Fitting a nanobody to a fungal phosphoribosylanthranilate isomerase

A protein surface that mixes small greasy side chains, charged groups and exposed backbone poses a chemical problem. Covering the greasy parts releases water, which is favorable, but every polar group buried along with them needs a new partner. The site here was such a patchwork of helices and loops, on N-(5'-phosphoribosyl)anthranilate isomerase from Kickxellaceae, an enzyme of tryptophan biosynthesis.

The target sequence, which may be one domain of the protein, was: MPNEKQCPSVVVKTCGVQTVEAAAAATEAGADVVGVIFAPSGRVIDVARAQEIARAIRVTQKGMGSNEMVEDHASDNSSEAPMLTSDLHERISRDSTTNEYFSKCYQHIFGQTRRRPLLAGVFQNQDVEYIISVARSVPLDLVQLHGSEPLDMARNIPVPVIKVFHVDDQFSLDSNSDMFQTFYHSIILLDTKVGGTDQQGGKGVSFDWSIARQVADKGVPFMMAGGLTAENVAQAVAVGQPWGVDVSSGIETNKTKDPTKIRAFVNNAKCG

The starting nanobody was: EVQLVESGGGLVQAGGSLRLSCVASGIIVSSSRLAWYRQPPGNERDWVATIAGRATAYADSVKGRFTVSRDNAKNTLYLQMNSLEPEDTATYYCWDRFNQIWGQGTLVTVSS

Co-folded model of the target and the binder:
């Protein structure tokens, strides 16, 4: 019989992290991904700060989301080098169906308990050479394309790509069929579309989570963002059936990352 | 090897009740996010209910009549179905999304 001690494998991303202290808090709480923003926003940081954050998450003991900690030997952090997009794709058959491709991406990227969260950099409609330079310099484990970037840009990015697809009440799978293209992005992220075409996510507004279930019903893994909080995330997971969740403003107090909210969010997303 | 096995289906009169079971092996139900789906004759699978941690969610057509629950000691997911209607006739499946595993299904027929 399997051991009942393990929480479900819901992936938790805490995004918009600007400080070493917030990154450490997210790591201790058990976040699987720490997100930092290089696109213009109130949460933007530069490469030097991202490098500080990258070092901080490597030396911080990661939690399990219920006050238990991942076993860690601080002197052995080098074994968690970023997975290259090319290596990921070599492990996946070109004949894979959509759900096989995305499921294998998810399994290879998130399928093992990690001693450290992955570090994702968020970009929006920026030059691909800049994105590549930042990804290598920090280094980043993941790149998130938050804007209207063409999917083939992902093929030039050396680490796996999260591609954001914006959801409003006009959303349909037919109008978003690009979401299911294989061997471009590795991770689908659904986020709230706010205030017209150029204002995207991070505004604390939720979309109808039953819309996300349309993707889930195809058997395709995805992450879900938009207006999530410690109070609503368990219901969001139950209704939308995502493989992961992404939060930014919902873990803040006075525009600052709040460790108590971070811990509550991670716990409620993973354990309920 | 991960397996999900549904049982408890059968023929029932409208207004009646059934409890479906989904016994899991190779995974821990308390640590999984499991869902019930159903496939009416000649139609596609429709979502029925999900349990994730302590949260539950239901399709509008079954709210107030169906209850999803689990028994961690038996590693089993349940669907209690009350006030059954002929439109509830379907093969019922449990599904583990993260492992991409469906059960083989259990048929429920509701006669008028």
């Amino acid at each position: 019989m399997p051991n009942e001690k393990q929480c479900p494998s819901v992936v938790v991303k805490t995004c918009g992290v600007q400080t070493v202290e917030a990154a450490a808090a997210a790591t201790e709480a058990g976040a699987d991904v720490v997100g930092v923003i290089f696109a213009p926003s109130g949460r933007v940081i530069d490469v030097a700060r991202a490098q500080e954050i990258a070092r901080a998450i490597r030396v911080t003991q990661k939690g399990m989301g219920s006050n238990e900690m991942v076993e860690d030997h601080a002197s052995d952090n080098s074994s968690e080098a970023p997975m290259l997009t090319s290596d990921l794709h070599e492990r996946i058959s070109r004949d894979s169906t959509t759900n096989e491709y995305f499921s294998k991406c998810y399994q290879h990227i998130f399928g093992q308990t990690r001693r450290r969260p992955l570090l994702a950099g968020v970009f929006q409609n920026q030059d691909v050479e800049y994105i590549i330079s930042v990804a290598r310099s920090v280094p980043l484990d993941l790149v998130q394309l938050h804007g209207s970037e063409p999917l083939d840009m992902a093929r030039n990015i050396p680490v796996p790509v999260i591609k954001v697809f914006h959801v409003d009440d006009q959303f349909s799978l037919d109008s978003n069929s690009d979401m299911f293209q294989t061997f471009y992005h590795s991770i689908i992220l659904l986020d709230t579309k706010v205030g017209g075409t150029d204002q995207q996510g991070g505004k604390g507004v939720s979309f109808d989570w039953s819309i996300a279930r349309q993707v889930a019903d195809k058997g395709v893994p995805f992450m879900m963002a938009g207006g999530l909080t410690a109070e609503n995330v368990a219901q969001a997971v139950a209704v939308g059936q995502p493989w992961g969740v992404d939060v930014s403003s919902g873990i803040e107090t006075n525009k600052t990352k709040d460790p108590t909210k971070i811990r509550a969010f991670v716990n409620n997303a993973k354990c309920g | 090897e991960v397996q999900l096995v549904e049982s408890g289906g059968g023929l029932v009169q409208a207004g009646g009740s059934l409890r479906l079971s989904c016994v899991a092996s190779g995974i821990i139900v308390s640590s999984s996010r499991l869902a019930w789906y159903r496939q009416p004759p000649g139609n596609e699978r429709d979502w029925v209910a999900t349990i994730a941690g302590r949260a539950t969610a239901y399709a509008d057509s079954v709210k107030g009549r169906f209850t999803v629950s689990r028994d961690n000691a038996k590693n089993t997911l349940y669907l209690q179905m009350n006030s059954l209607e002929p439109e509830d006739t379907a093969t019922y499946y449990c599904w583990d999304r993260f492992n991409q595993i469906w059960g083989q299904g259990t048929l429920v027929t509701v006669s008028s």

All structures and outcomes came from computation, and none was measured in an experiment. Residues are numbered sequentially along each chain, without an antibody numbering scheme. Each mutant was made from the best design so far, the incumbent, and compared with it.

Mutant 1. Two binder positions changed together: A to P at position 57 in CDR2, and R to F at position 97 in CDR3. A57 had rested against the target's A238 and V239, while R97 had lain along A216, Q241 and W243 and hydrogen-bonded to the first two. Predicted affinity was far lower, and the starting design remained the incumbent. No reliable complex emerged to inspect. Proline restricts the backbone and phenylalanine cannot replace arginine's hydrogen bonds, so either could have been responsible.

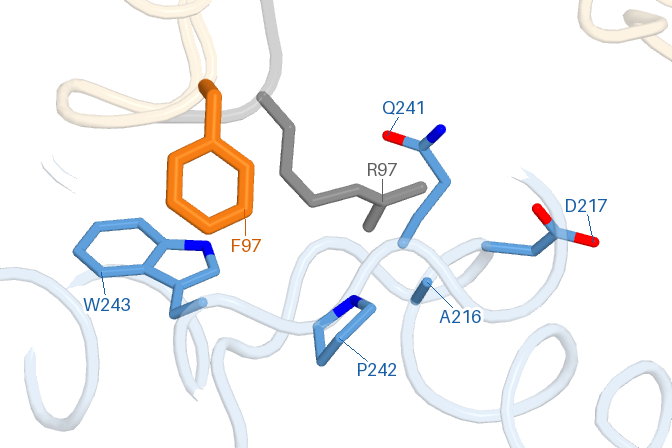
R to F at position 97 near target A216, Q241 and W243, with the old side chain gray, the new one orange and target residues blue. Here and below, any dashes link polar atoms that lie close in one sampled model; the text goes by what most predictions agree on, which may be fewer bonds.

Mutant 2. The mutations were S to N at position 30 in CDR1, and T to V at position 50 in CDR2. S30 had no lasting contact with the target, whereas T50 touched its A238. The pair was predicted to impair binding and was dropped. The modelled placement was too uncertain to read. Valine keeps threonine's shape but lacks its hydroxyl, a possible cost that could not be separated from the change at 30.

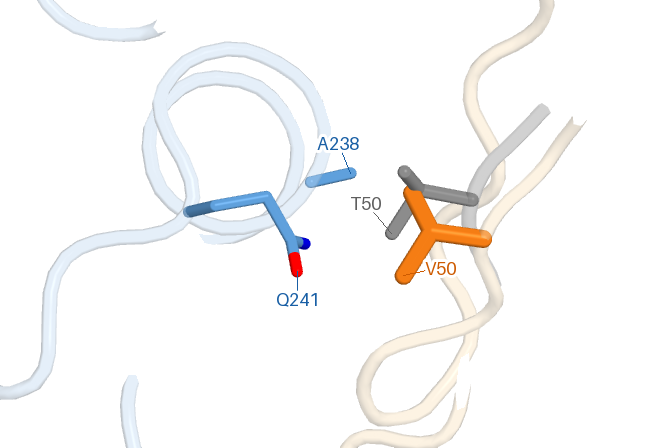
T to V at position 50, with target A238 and Q241.

Mutant 3. This mutant combined S to R at position 31 in CDR1 with A to P at position 55 in CDR2. S31 had only grazed the target's Q6 and C7, and A55 had sat against A234. It came out far behind in the prediction, with no trustworthy binding geometry, and was discarded. Proline may have distorted CDR2, although the arginine's share of the effect was unknown.

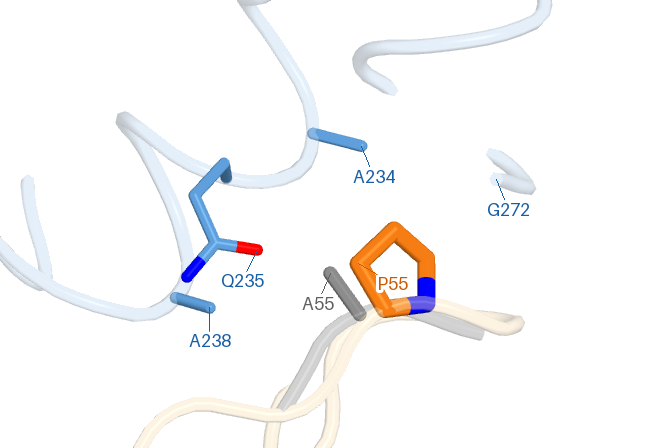
A to P at position 55, with target A234, Q235 and A238.

Mutant 4. A single mutation, Q to P at position 100, replaced a CDR3 residue that hydrogen-bonded to the backbone of target G219. It was predicted to weaken binding, so glutamine stayed. The model could not place this mutant with confidence. Proline has no hydrogen-bond donor and stiffens the chain, and either property might explain the loss.

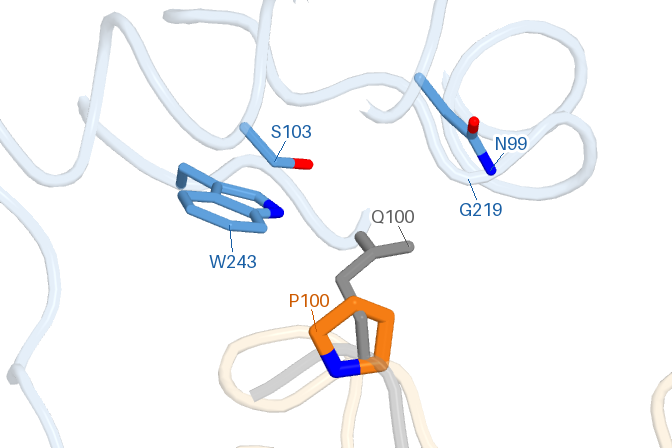
Q to P at position 100, with target S103, G219 and W243.

Mutant 5. In CDR1, I to L at position 27 altered a residue with no persistent target contact. The swap was predicted to be tolerated, with essentially no change, and the incumbent stood. Leucine just brushed the target's K5. Exchanging similar side chains at the edge of the interface probably left little to gain or lose.

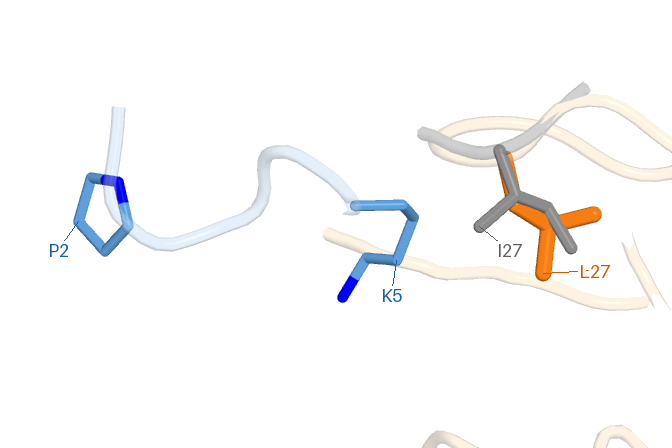
I to L at position 27, with target P2 and K5.

Mutant 6. Neighbors in CDR1 changed together: S to G at position 32 and R to Q at position 33. S32 had made no regular contact, and R33 had leaned on the target's V10. Predicted affinity was higher, and this became the incumbent. G32 lightly touched target P8, and Q33 met V237. Elsewhere, binder T50 gained a hydrogen bond to Q241, R54 gained one to the G272 backbone and F98 reached S9, while W95 lost contact with G219. Removing a long, charged side chain from beside the valines may have helped, but glycine's flexibility could also have contributed.

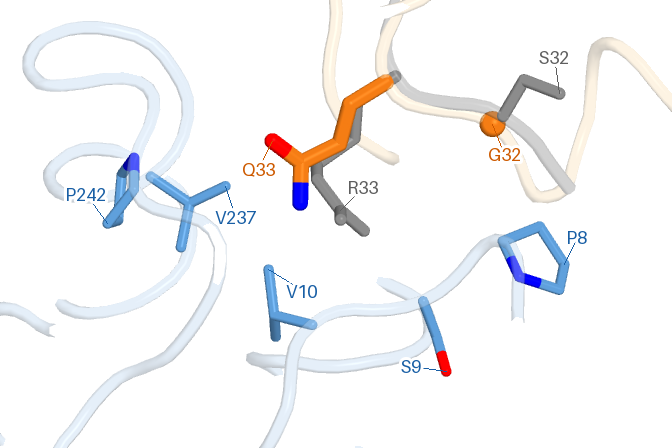
R to Q at position 33 and S to G at position 32, with target P8, V10 and V237.

Mutant 7. Next came Q to H at position 33, where glutamine had been touching target V237. This mutant came out behind in the prediction and was not kept. Histidine contacted both V10 and V237, and binder R97 gained a hydrogen bond to the P242 backbone, while R54 lost its bond to G272. Touching more of the target was not enough, perhaps because a rigid, polar ring fitted poorly between the valines.

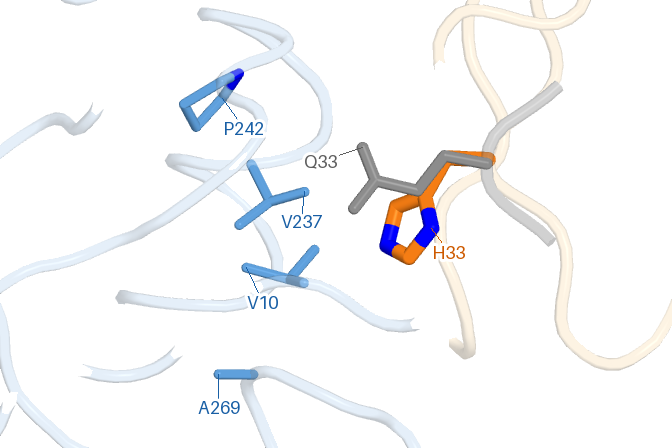
Q to H at position 33, with target V10 and V237.

Mutant 8. In CDR2, A to Y at position 52 enlarged a residue that had touched only the target's A238. The mutation was predicted to improve binding and was carried forward. Tyrosine reached V10, V237, A269 and G272, and hydrogen-bonded to the backbone of A269. Binder Q33 also gained a bond to the V237 backbone, though the R54 bond to G272 and the F98 contact with S9 disappeared. The ring probably filled hydrophobic space that alanine had left empty, while its hydroxyl found a polar partner.

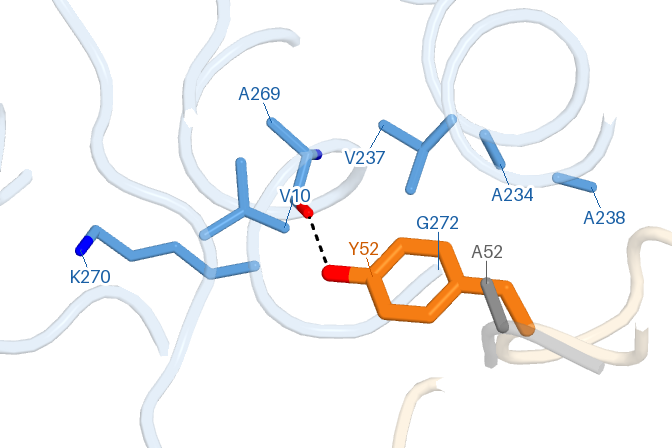
A to Y at position 52, with target V10, V237, A269 and G272.

Mutant 9. The mutations were G to E at position 26 in CDR1, and R to S at position 97. G26 had shared a backbone hydrogen bond with target K5, and R97 had bonded to A216 and Q241 while lying against W243. Predicted affinity was about the same, so neither was adopted. E26 had no lasting contact, S97 used its backbone to hydrogen-bond with W243, and binder F98 regained S9. The contacts did not fully explain why losing arginine cost so little, and the two mutations may have offset each other.

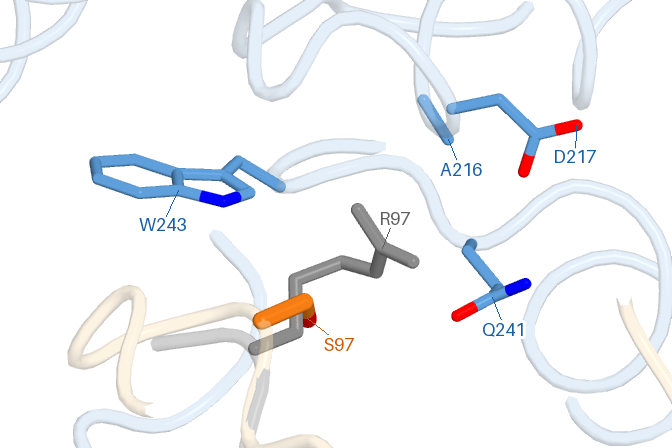
R to S at position 97, with target A216, Q241 and W243.

Mutant 10. Both mutations fell in CDR2: Y to A at position 52 and A to V at position 57. Y52 had spanned the target's V10, V237, A269 and G272, and A57 had nestled against A238 and V239. The combination was predicted to be very damaging, leaving the incumbent in place. No dependable model of the complex resulted. Undoing the tyrosine presumably surrendered its earlier gain, and valine may also have crowded the target helix.

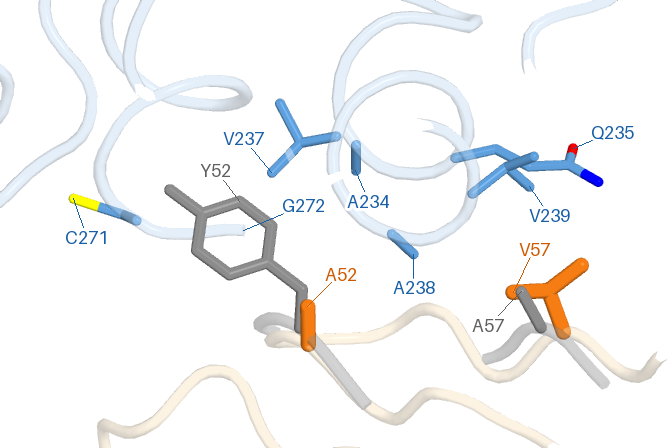
Y to A at position 52 and A to V at position 57, with target V237, A238, V239 and G272.

Mutant 11. The mutation Q to I at position 33 replaced a side chain that was by then hydrogen-bonded to the backbone of target V237. Predicted affinity was far higher, making this the new incumbent. Isoleucine settled against V237. The gain came even though binder Y37 lost its hydrogen bond to Q241, and Q100 lost its bonds to S103 and G219. After arginine, glutamine and histidine, this suggested that the spot preferred a nonpolar side chain, which can be buried without the cost of stripping water from a polar group.

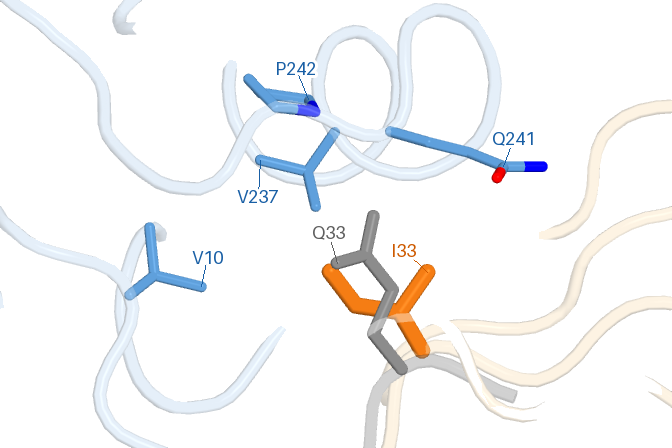
Q to I at position 33, with target V10, V237 and Q241.

Mutant 12. This mutant paired S to M at position 31 with Y to W at position 52. S31 had touched the target's Q6, while Y52 had contacted V237, A238 and G272 and bonded to the backbones of A269 and K270. It was predicted to weaken binding greatly and was set aside. M31 still touched Q6. W52 spread across V10, A234, V237 and the stretch from A269 to G272, but without tyrosine's hydrogen bonds. The missing hydroxyl or extra bulk may have been the problem, though methionine could not be ruled out.

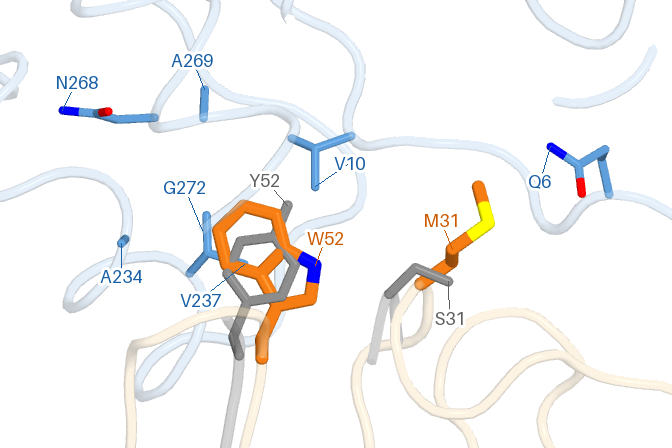
Y to W at position 52 and S to M at position 31, with target Q6, V10, V237 and A269.

Mutant 13. Within CDR1, the mutations were I to G at position 27 and S to R at position 31. I27 had no stable target contact, and S31 had rested on Q6. The pair came out ahead in the prediction and took over as the incumbent. G27 stayed clear of the target, while R31 lay against C7. Binder I33 gained contact with Q241, R97 bonded to the V220 backbone, and Q100 recovered its bond to S103. The loop may have seated better, but neither mutation could be credited alone. Arginine at 31, also present in mutant 3, was thus acceptable in this setting.

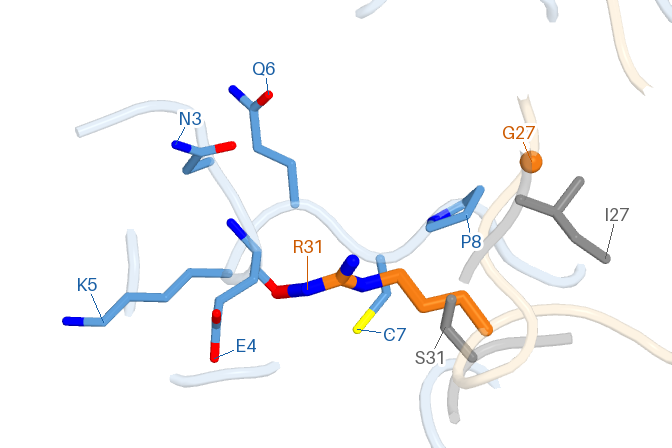
S to R at position 31 and I to G at position 27, with target K5, Q6 and C7.

Mutant 14. In CDR3, R to L at position 97 replaced a residue that lay along the target's A216, Q241 and W243 and hydrogen-bonded with V220, Q241 and W243. Predicted affinity was far lower, and arginine was retained. Leucine still touched Q241 and W243 but made no hydrogen bonds. Binder R31 also lost C7, I33 lost Q241, and Q100 lost S103. Since the serine mutant had held level while those with leucine and phenylalanine fell, a bulky nonpolar group probably suited this polar backbone region badly.

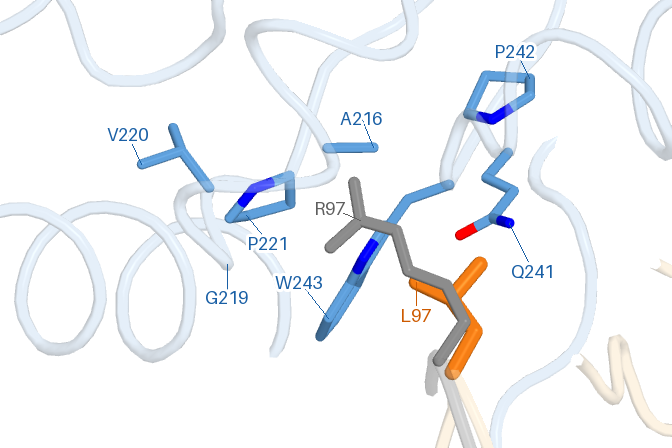
R to L at position 97, with target A216, V220, Q241 and W243.

The best design overall was mutant 13, which carried G27, R31, G32, I33 and Y52. Its interface was modelled with confidence, and its predicted affinity was far higher than the starting design's.

Its sequence was: EVQLVESGGGLVQAGGSLRLSCVASGGIVSRGILAWYRQPPGNERDWVATIYGRATAYADSVKGRFTVSRDNAKNTLYLQMNSLEPEDTATYYCWDRFNQIWGQGTLVTVSS

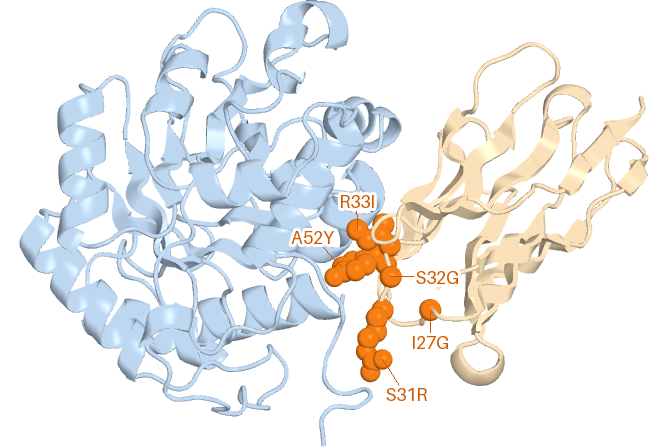
The whole final complex, with the target pale blue, the binder pale orange and the side chains that differ from the start as orange spheres.

For this target, the predictions favor covering the hydrophobic patch around V237 while supplying partners for the polar groups nearby. The clearest preferences are isoleucine at binder position 33, against V237, and tyrosine at 52, reaching from V10 to the A269 backbone. Position 97 appears to need a polar residue near Q241 and W243, with arginine retained and serine possibly sufficient. Q100 is worth keeping for its hydrogen bonds to S103 and G219.

Binder Y37 and W47 met the target's D217 and R213 but were never varied. T50, A55 and A57 fitted closely along the helix from A234 to V239, though they were changed only in paired mutants, as were the favored G27, R31 and G32. The predictions argue against histidine at 33, leucine at 97 and proline at 100, and less certainly against phenylalanine at 97, tryptophan at 52 and proline at 55 or 57.